Design review of a minibinder against a Halobellus NO VEIN C-terminal domain protein

The target sequence comes from the Protein NO VEIN C-terminal domain-containing protein of Halobellus sp. Atlit-38R: MYATHDFSKVVRGSQARAVDRGELSEEEVADLYIENEMSSGYSHEQTTRDVDLKIVDEFGDIDHFLEIKTRNATLNAYAETVFRDLKIEEARRLAEEYDAPSYILIKFEDCLTIHHLDPDREYDIGPFKRWDRDGPKPHVFLPVEELRLLEW

The starting design is a 93-residue minibinder: RRRRRRFTYADKRQFALLLRRREGSGADAISAVMKEFFAENPDVDPDGSDPIDLVLNRNPDASFVEIAEEIVEKLLPDDEELREEVARELRRR

The site spans strands and loops of the target, mixing aromatic residues (Tyr78, Phe128, Trp131) with charged and polar ones (Arg71, Asn72, Glu80, Arg130). The binder meets it mainly through helix 3, from Pro46 to Arg58, with further contacts from its N-terminal loop and other helices. All structures and binding effects described here come from computation, not measurement.

1. Scoring D50E suggests essentially unchanged binding to the target. In binder helix 3, Asp50 rests against the target's Arg71 and forms a salt bridge with it. The longer glutamate keeps that pairing and reaches the target's Thr81 and Val82, but binder Pro46 and Asp53 lose polar contacts with target Arg130. Gains and losses may cancel, and the starting design stays.

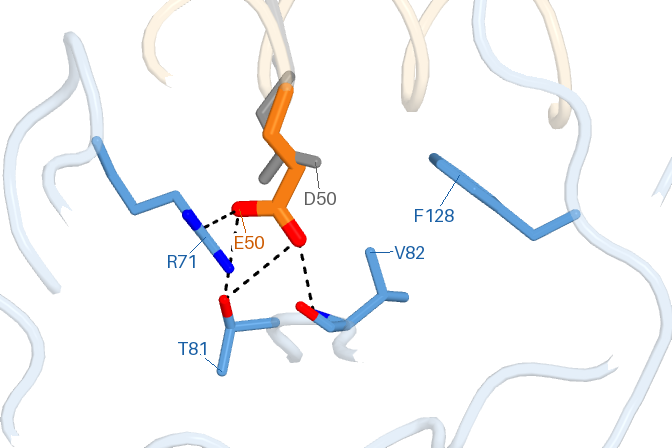
D50E, with the old side chain in gray, the new one in orange, and target Arg71, Thr81, Val82 and Phe128 in blue. In every panel, a dashed line is a polar contact in that particular model; the text counts only contacts that most of the models share.

2. As far as predicted binding goes, R58Y is about neutral. Arg58, in binder helix 3, forms a salt bridge with target Glu80. Tyrosine replaces this with a hydrogen bond and leans on target Tyr78, which loses its hydrogen bond to the backbone of binder Pro51. The exchange looks even and is not kept.

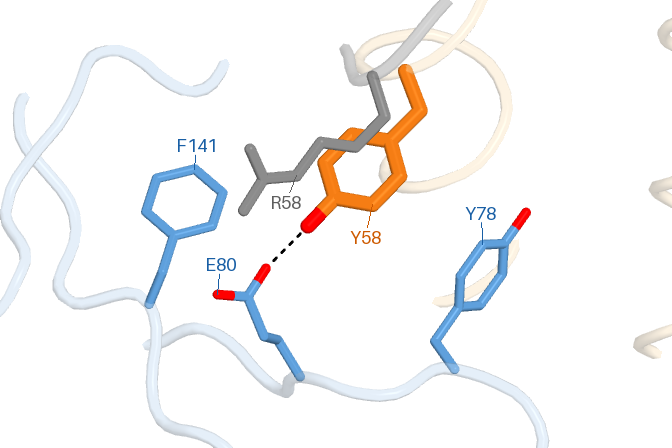
R58Y with target Tyr78, Glu80 and Phe141.

3. All told, the candidate with M34E and K74L is predicted to bind much as the starting design does. In binder helix 2, glutamate lies against target Trp131 as methionine did. In helix 4, leucine retains contact with target Tyr78 and adds Ala73, but gives up lysine's hydrogen bond to the target's Ala77 backbone. Helix 3 contacts also shift, with no evident net benefit, and neither change is adopted.

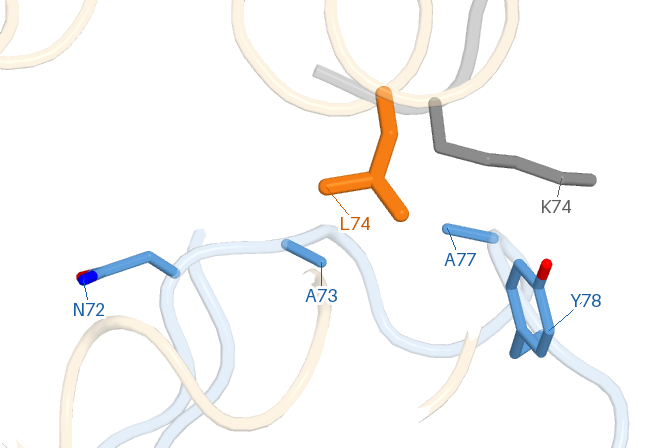
K74L with target Asn72, Ala73, Ala77 and Tyr78.

4. A note on M34H with G48S: the pair weakens predicted affinity. In the best design so far, Met34 touches target Trp131, and the backbone of Gly48, in helix 3, hydrogen-bonds to target Asn72. The candidate cannot be placed reliably on the target, so its contacts cannot tell us which change is responsible. Both are dropped.

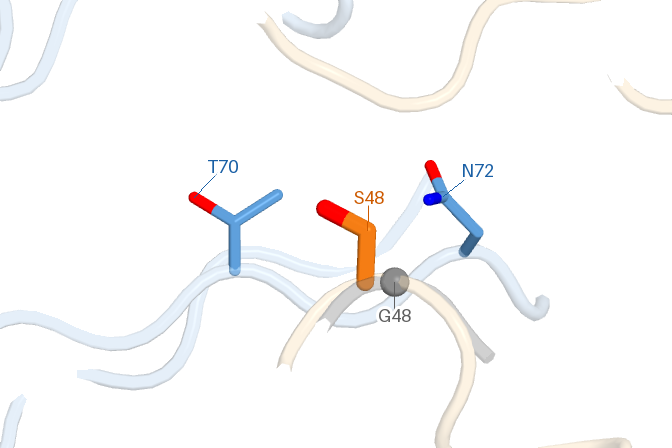
G48S beside target Thr70 and Asn72.

5. Next is L54K, for which modelled binding worsens. Leu54, in binder helix 3, sits against the rings of target Tyr78 and Phe128. The lysine's position is uncertain, but putting a charge into this aromatic patch probably costs both hydration and hydrophobic contact. Leucine stays.

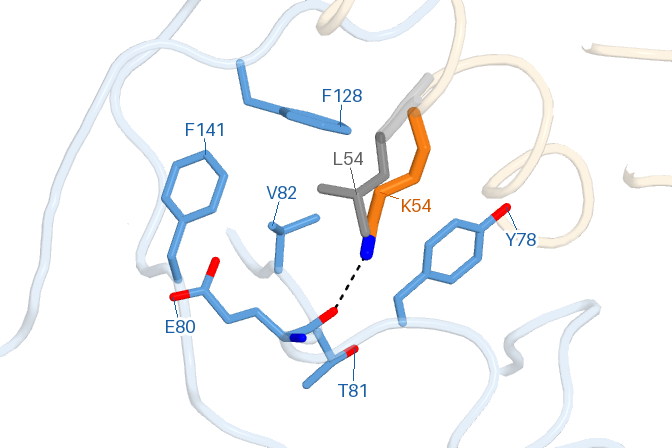
L54K among target residues including Tyr78, Glu80, Phe128 and Phe141.

6. Scoring N57S suggests poorer binding to the target. Asn57, in binder helix 3, lies against target Phe128 and hydrogen-bonds to the backbone of target Lys129. Serine may be too short to do both, although there is no dependable structure to confirm this. Asparagine is retained.

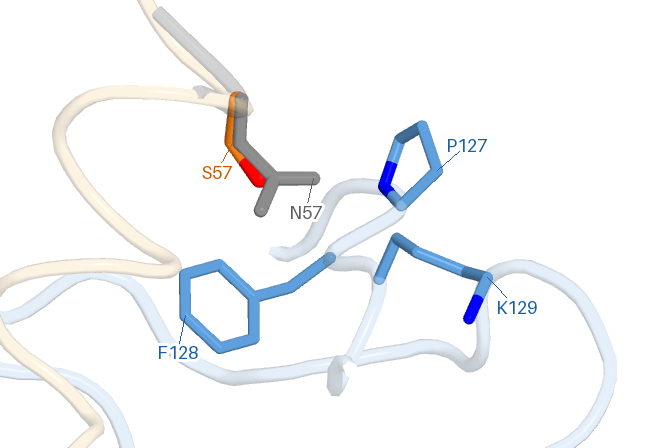
N57S with target Pro127, Phe128 and Lys129.

7. For predicted binding, F7M together with P51D is beneficial. In the binder's N-terminal loop, Met7 keeps phenylalanine's contact with target Asn72 and adds a backbone hydrogen bond to it. In helix 3, Asp51 preserves proline's contacts with target Ala73 and Tyr78 and gains a salt bridge to target Arg71. The salt bridge to target Arg130 meanwhile passes from binder Asp53 to Asp50. Another acid plausibly suits this basic patch, but either change could account for the gain. Both enter the best design so far.

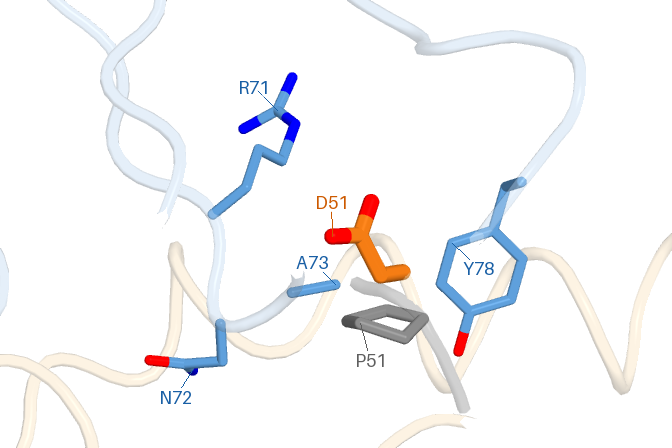
P51D with target Arg71, Asn72, Ala73 and Tyr78.

8. Overall, the candidate with R1V and D53P is expected to bind far more weakly. The binder's terminal Arg1 only grazes target Gln46, whereas Asp53, in helix 3, nestles against target Phe128, Arg130 and Trp131 and hydrogen-bonds to the Trp131 backbone. No trustworthy bound arrangement emerges. Proline would remove that bond and could distort the helix, making it the likelier cause, though it is not tested alone. Neither change is kept.

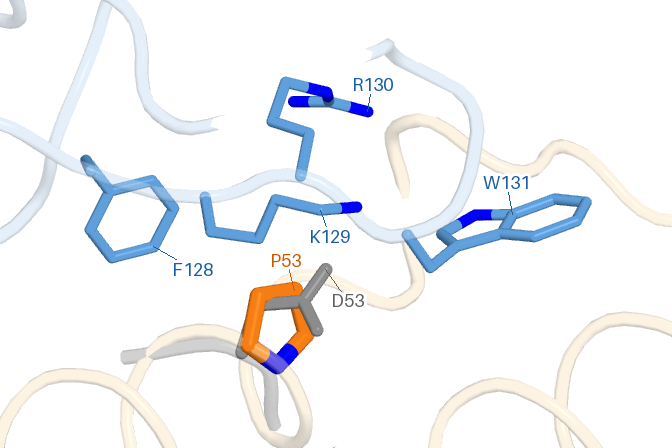
D53P with target Phe128, Lys129, Arg130 and Trp131.

9. Regarding D53N with R58M: predicted affinity falls. Each removes a charge from binder helix 3, where Asp53 lies by target Arg130 and Arg58 pairs with target Glu80 while touching Phe141. Poorer charge matching is a possible reason, although the earlier tyrosine result shows that position 58 need not always be charged. The new contacts are unresolved, and the pair is set aside.

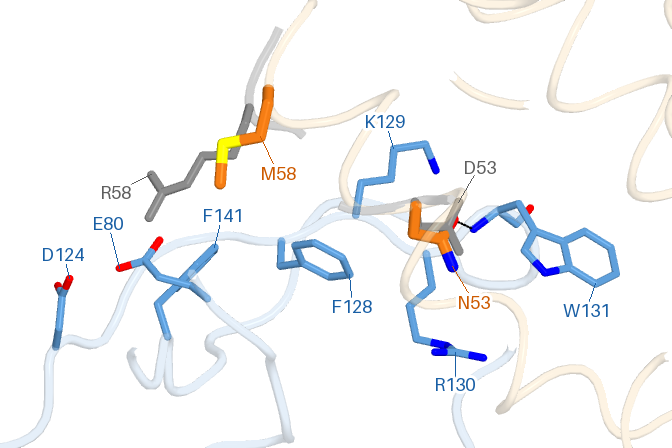
D53N and R58M with target residues including Glu80, Arg130, Trp131 and Phe141.

10. Turning to M7F with D45S, computed binding worsens. Restoring the binder's Phe7 keeps contact with target Asn72 but loses the backbone hydrogen bond, and binder Asp51 loses its salt bridge to target Arg71. Binder loop position 45 has no lasting target contact as either residue. This points toward a preference for methionine at position 7, but an indirect effect of D45S remains possible. Met7 and Asp45 stay.

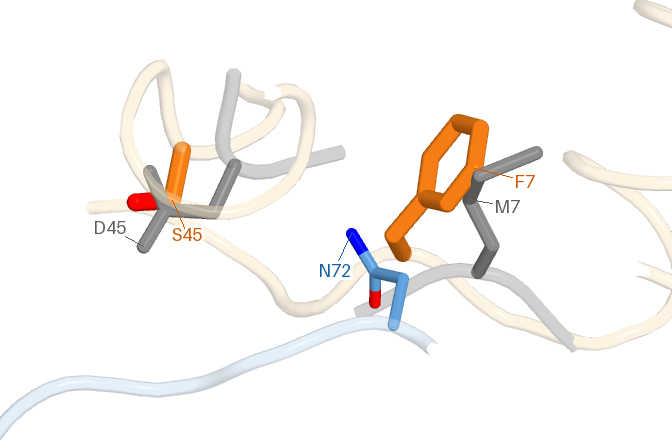
M7F and D45S with target Asn72.

11. Scoring D51E with R58V suggests much poorer binding. Beforehand, these helix 3 positions form salt bridges with target Arg71 and Glu80, respectively. Glutamate keeps its charge, while valine is short, cannot pair with Glu80 and is generally less favorable in a helix. Without a reliable model of the complex, this candidate alone cannot apportion the loss. It is not carried forward.

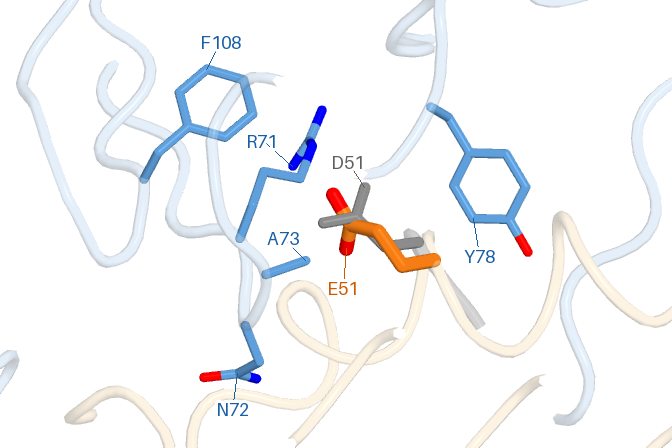
D51E with target Arg71, Asn72, Ala73, Tyr78 and Phe108.

12. As far as modelled binding goes, M7T with D53W is detrimental. Binder Met7 had contacted target Asn72, and binder Asp53 had fitted against the target loop bearing Trp131. Tryptophan may crowd that loop and cannot accept a hydrogen bond as aspartate does, while threonine offers less reach than methionine. Neither explanation can be checked, since the candidate's placement is uncertain. Both changes are discarded.

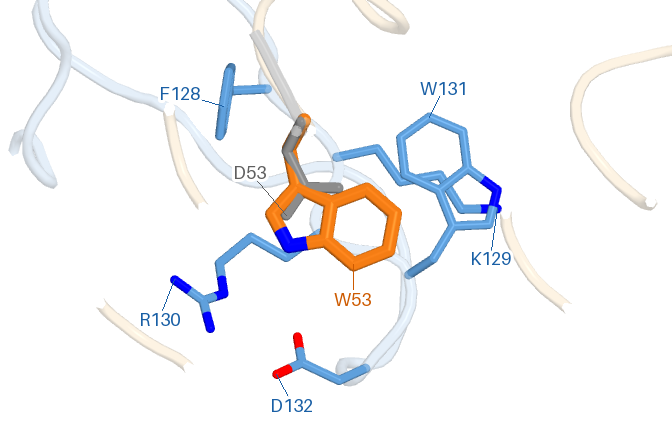
D53W with target Phe128, Lys129, Arg130, Trp131 and Asp132.

13. All told, the candidate with D51E alone is predicted to bind about the same. Glutamate reproduces aspartate's contacts with target Arg71, Ala73 and Tyr78, including the salt bridge. Either acid therefore seems acceptable, which implicates R58V, alone or in combination, in the large loss of candidate 11. The binder keeps Asp51.

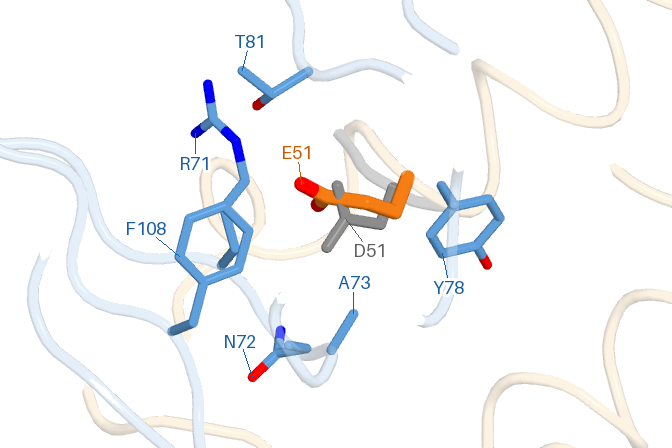
D51E with target residues including Arg71, Ala73, Tyr78 and Thr81.

14. A note on R6A: it improves predicted affinity. Arg6, in the binder's N-terminal loop, touches target Gly22, Thr70 and Glu109 and hydrogen-bonds to the target's Arg71 backbone, but also sits near the positive charge of target Lys107. Alanine keeps only the Thr70 contact. Elsewhere, binder Lys12 settles against target Asn72, and binder Asp51 loses its salt bridge to target Arg71. Relief of charge repulsion may outweigh the lost contacts. R6A joins the best design so far.

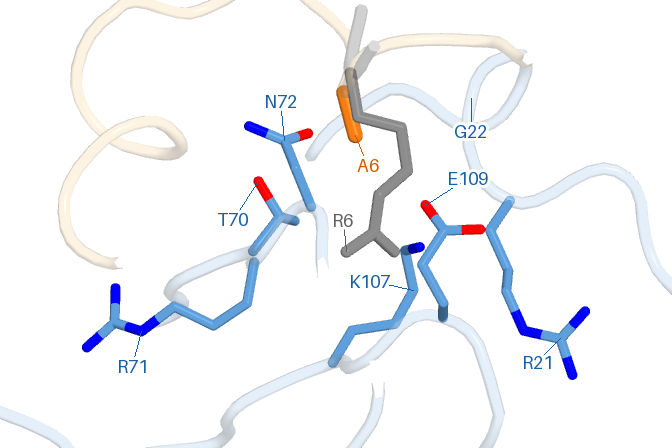
R6A with target residues including Gly22, Thr70, Lys107 and Glu109.

15. Next come G48S and D50E, with which computed binding improves. In binder helix 3, Ser48 keeps glycine's backbone hydrogen bond to target Asn72. Where Asp50 paired with target Arg71 and touched Val82, Glu50 forms salt bridges with target Lys69, Arg71 and Arg130 and lies against Val82 and Phe128. Binder Asp51 also gains a hydrogen bond to target Asn72. The longer reach into this basic cluster is an appealing explanation, yet D50E alone was neutral in the starting design, so the gain may depend on Ser48 or the intervening changes. Both are kept.

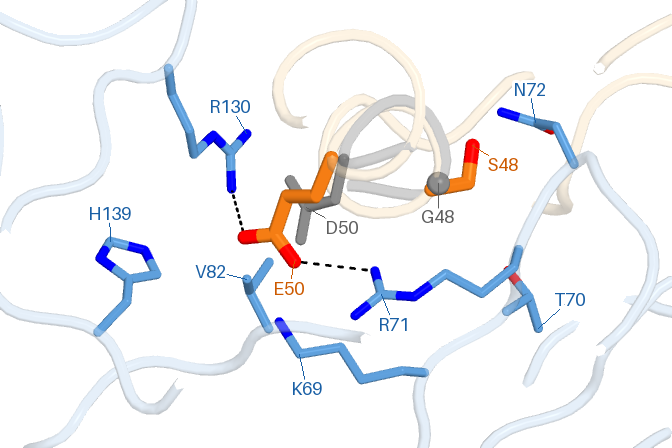
D50E and G48S with target residues including Lys69, Arg71, Asn72, Val82 and Arg130.

16. Scoring Y9D suggests little difference in binding. Tyr9, in binder helix 1, makes no persistent contact with the target. Aspartate brings a negative charge near target Glu109, apparently at little cost, and finds no favorable partner. Tyrosine stays.

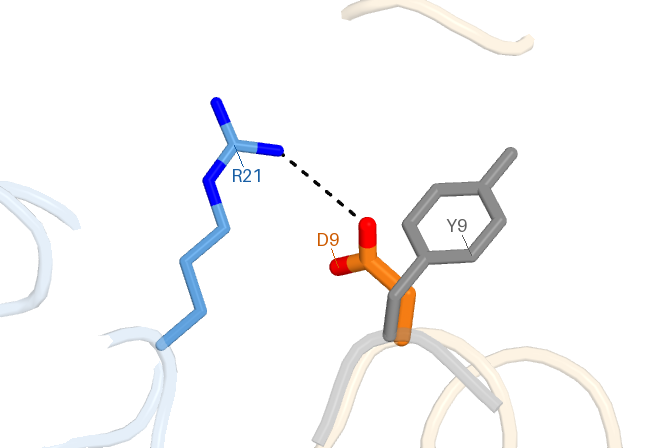
Y9D with target Arg21.

The best design overall is candidate 15, which carries R6A, F7M, G48S, D50E and P51D. It is predicted to bind far better than the starting design, and its interface is modelled with confidence.

Its sequence is: RRRRRAMTYADKRQFALLLRRREGSGADAISAVMKEFFAENPDVDPDSSEDIDLVLNRNPDASFVEIAEEIVEKLLPDDEELREEVARELRRR

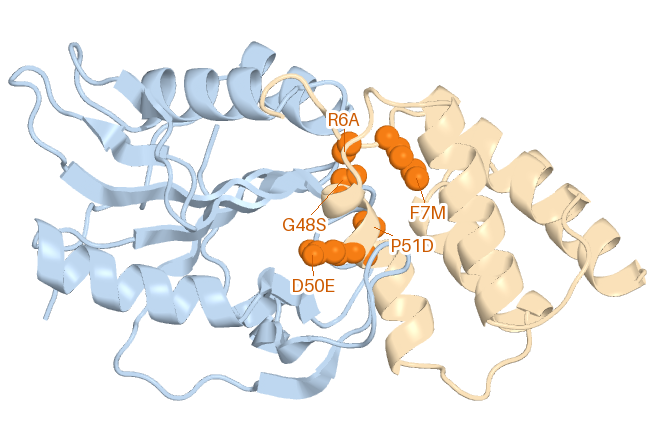
The whole final complex, with the target in pale blue, the binder in pale orange and the side chains that differ from the start as orange spheres.

The predictions favor a binder whose helix 3 presents acids to the target's basic patch and a nonpolar side chain to its aromatic rings. On the binder, that means glutamate at 50, alongside Ser48, reaching target Lys69, Arg71 and Arg130. Either acid serves at 51, although its salt bridge to Arg71 appears dispensable. Binder Asp53 and Asn57 supply hydrogen bonds to the backbone of the target's Lys129 to Trp131 loop, and binder Leu54 covers target Tyr78 and Phe128. Position 58 appears to need a long side chain able to bond with target Glu80, as arginine and tyrosine both do. In the binder's N-terminal loop, the favored residues are a small, uncharged alanine at 6 and, less certainly, methionine at 7.

The predictions argue against lysine at binder position 54, serine at 57 and arginine at 6, near target Lys107. Replacing binder Asp53 with proline, asparagine or tryptophan, or Arg58 with valine or methionine, also looks unfavorable, though that evidence comes only from paired changes.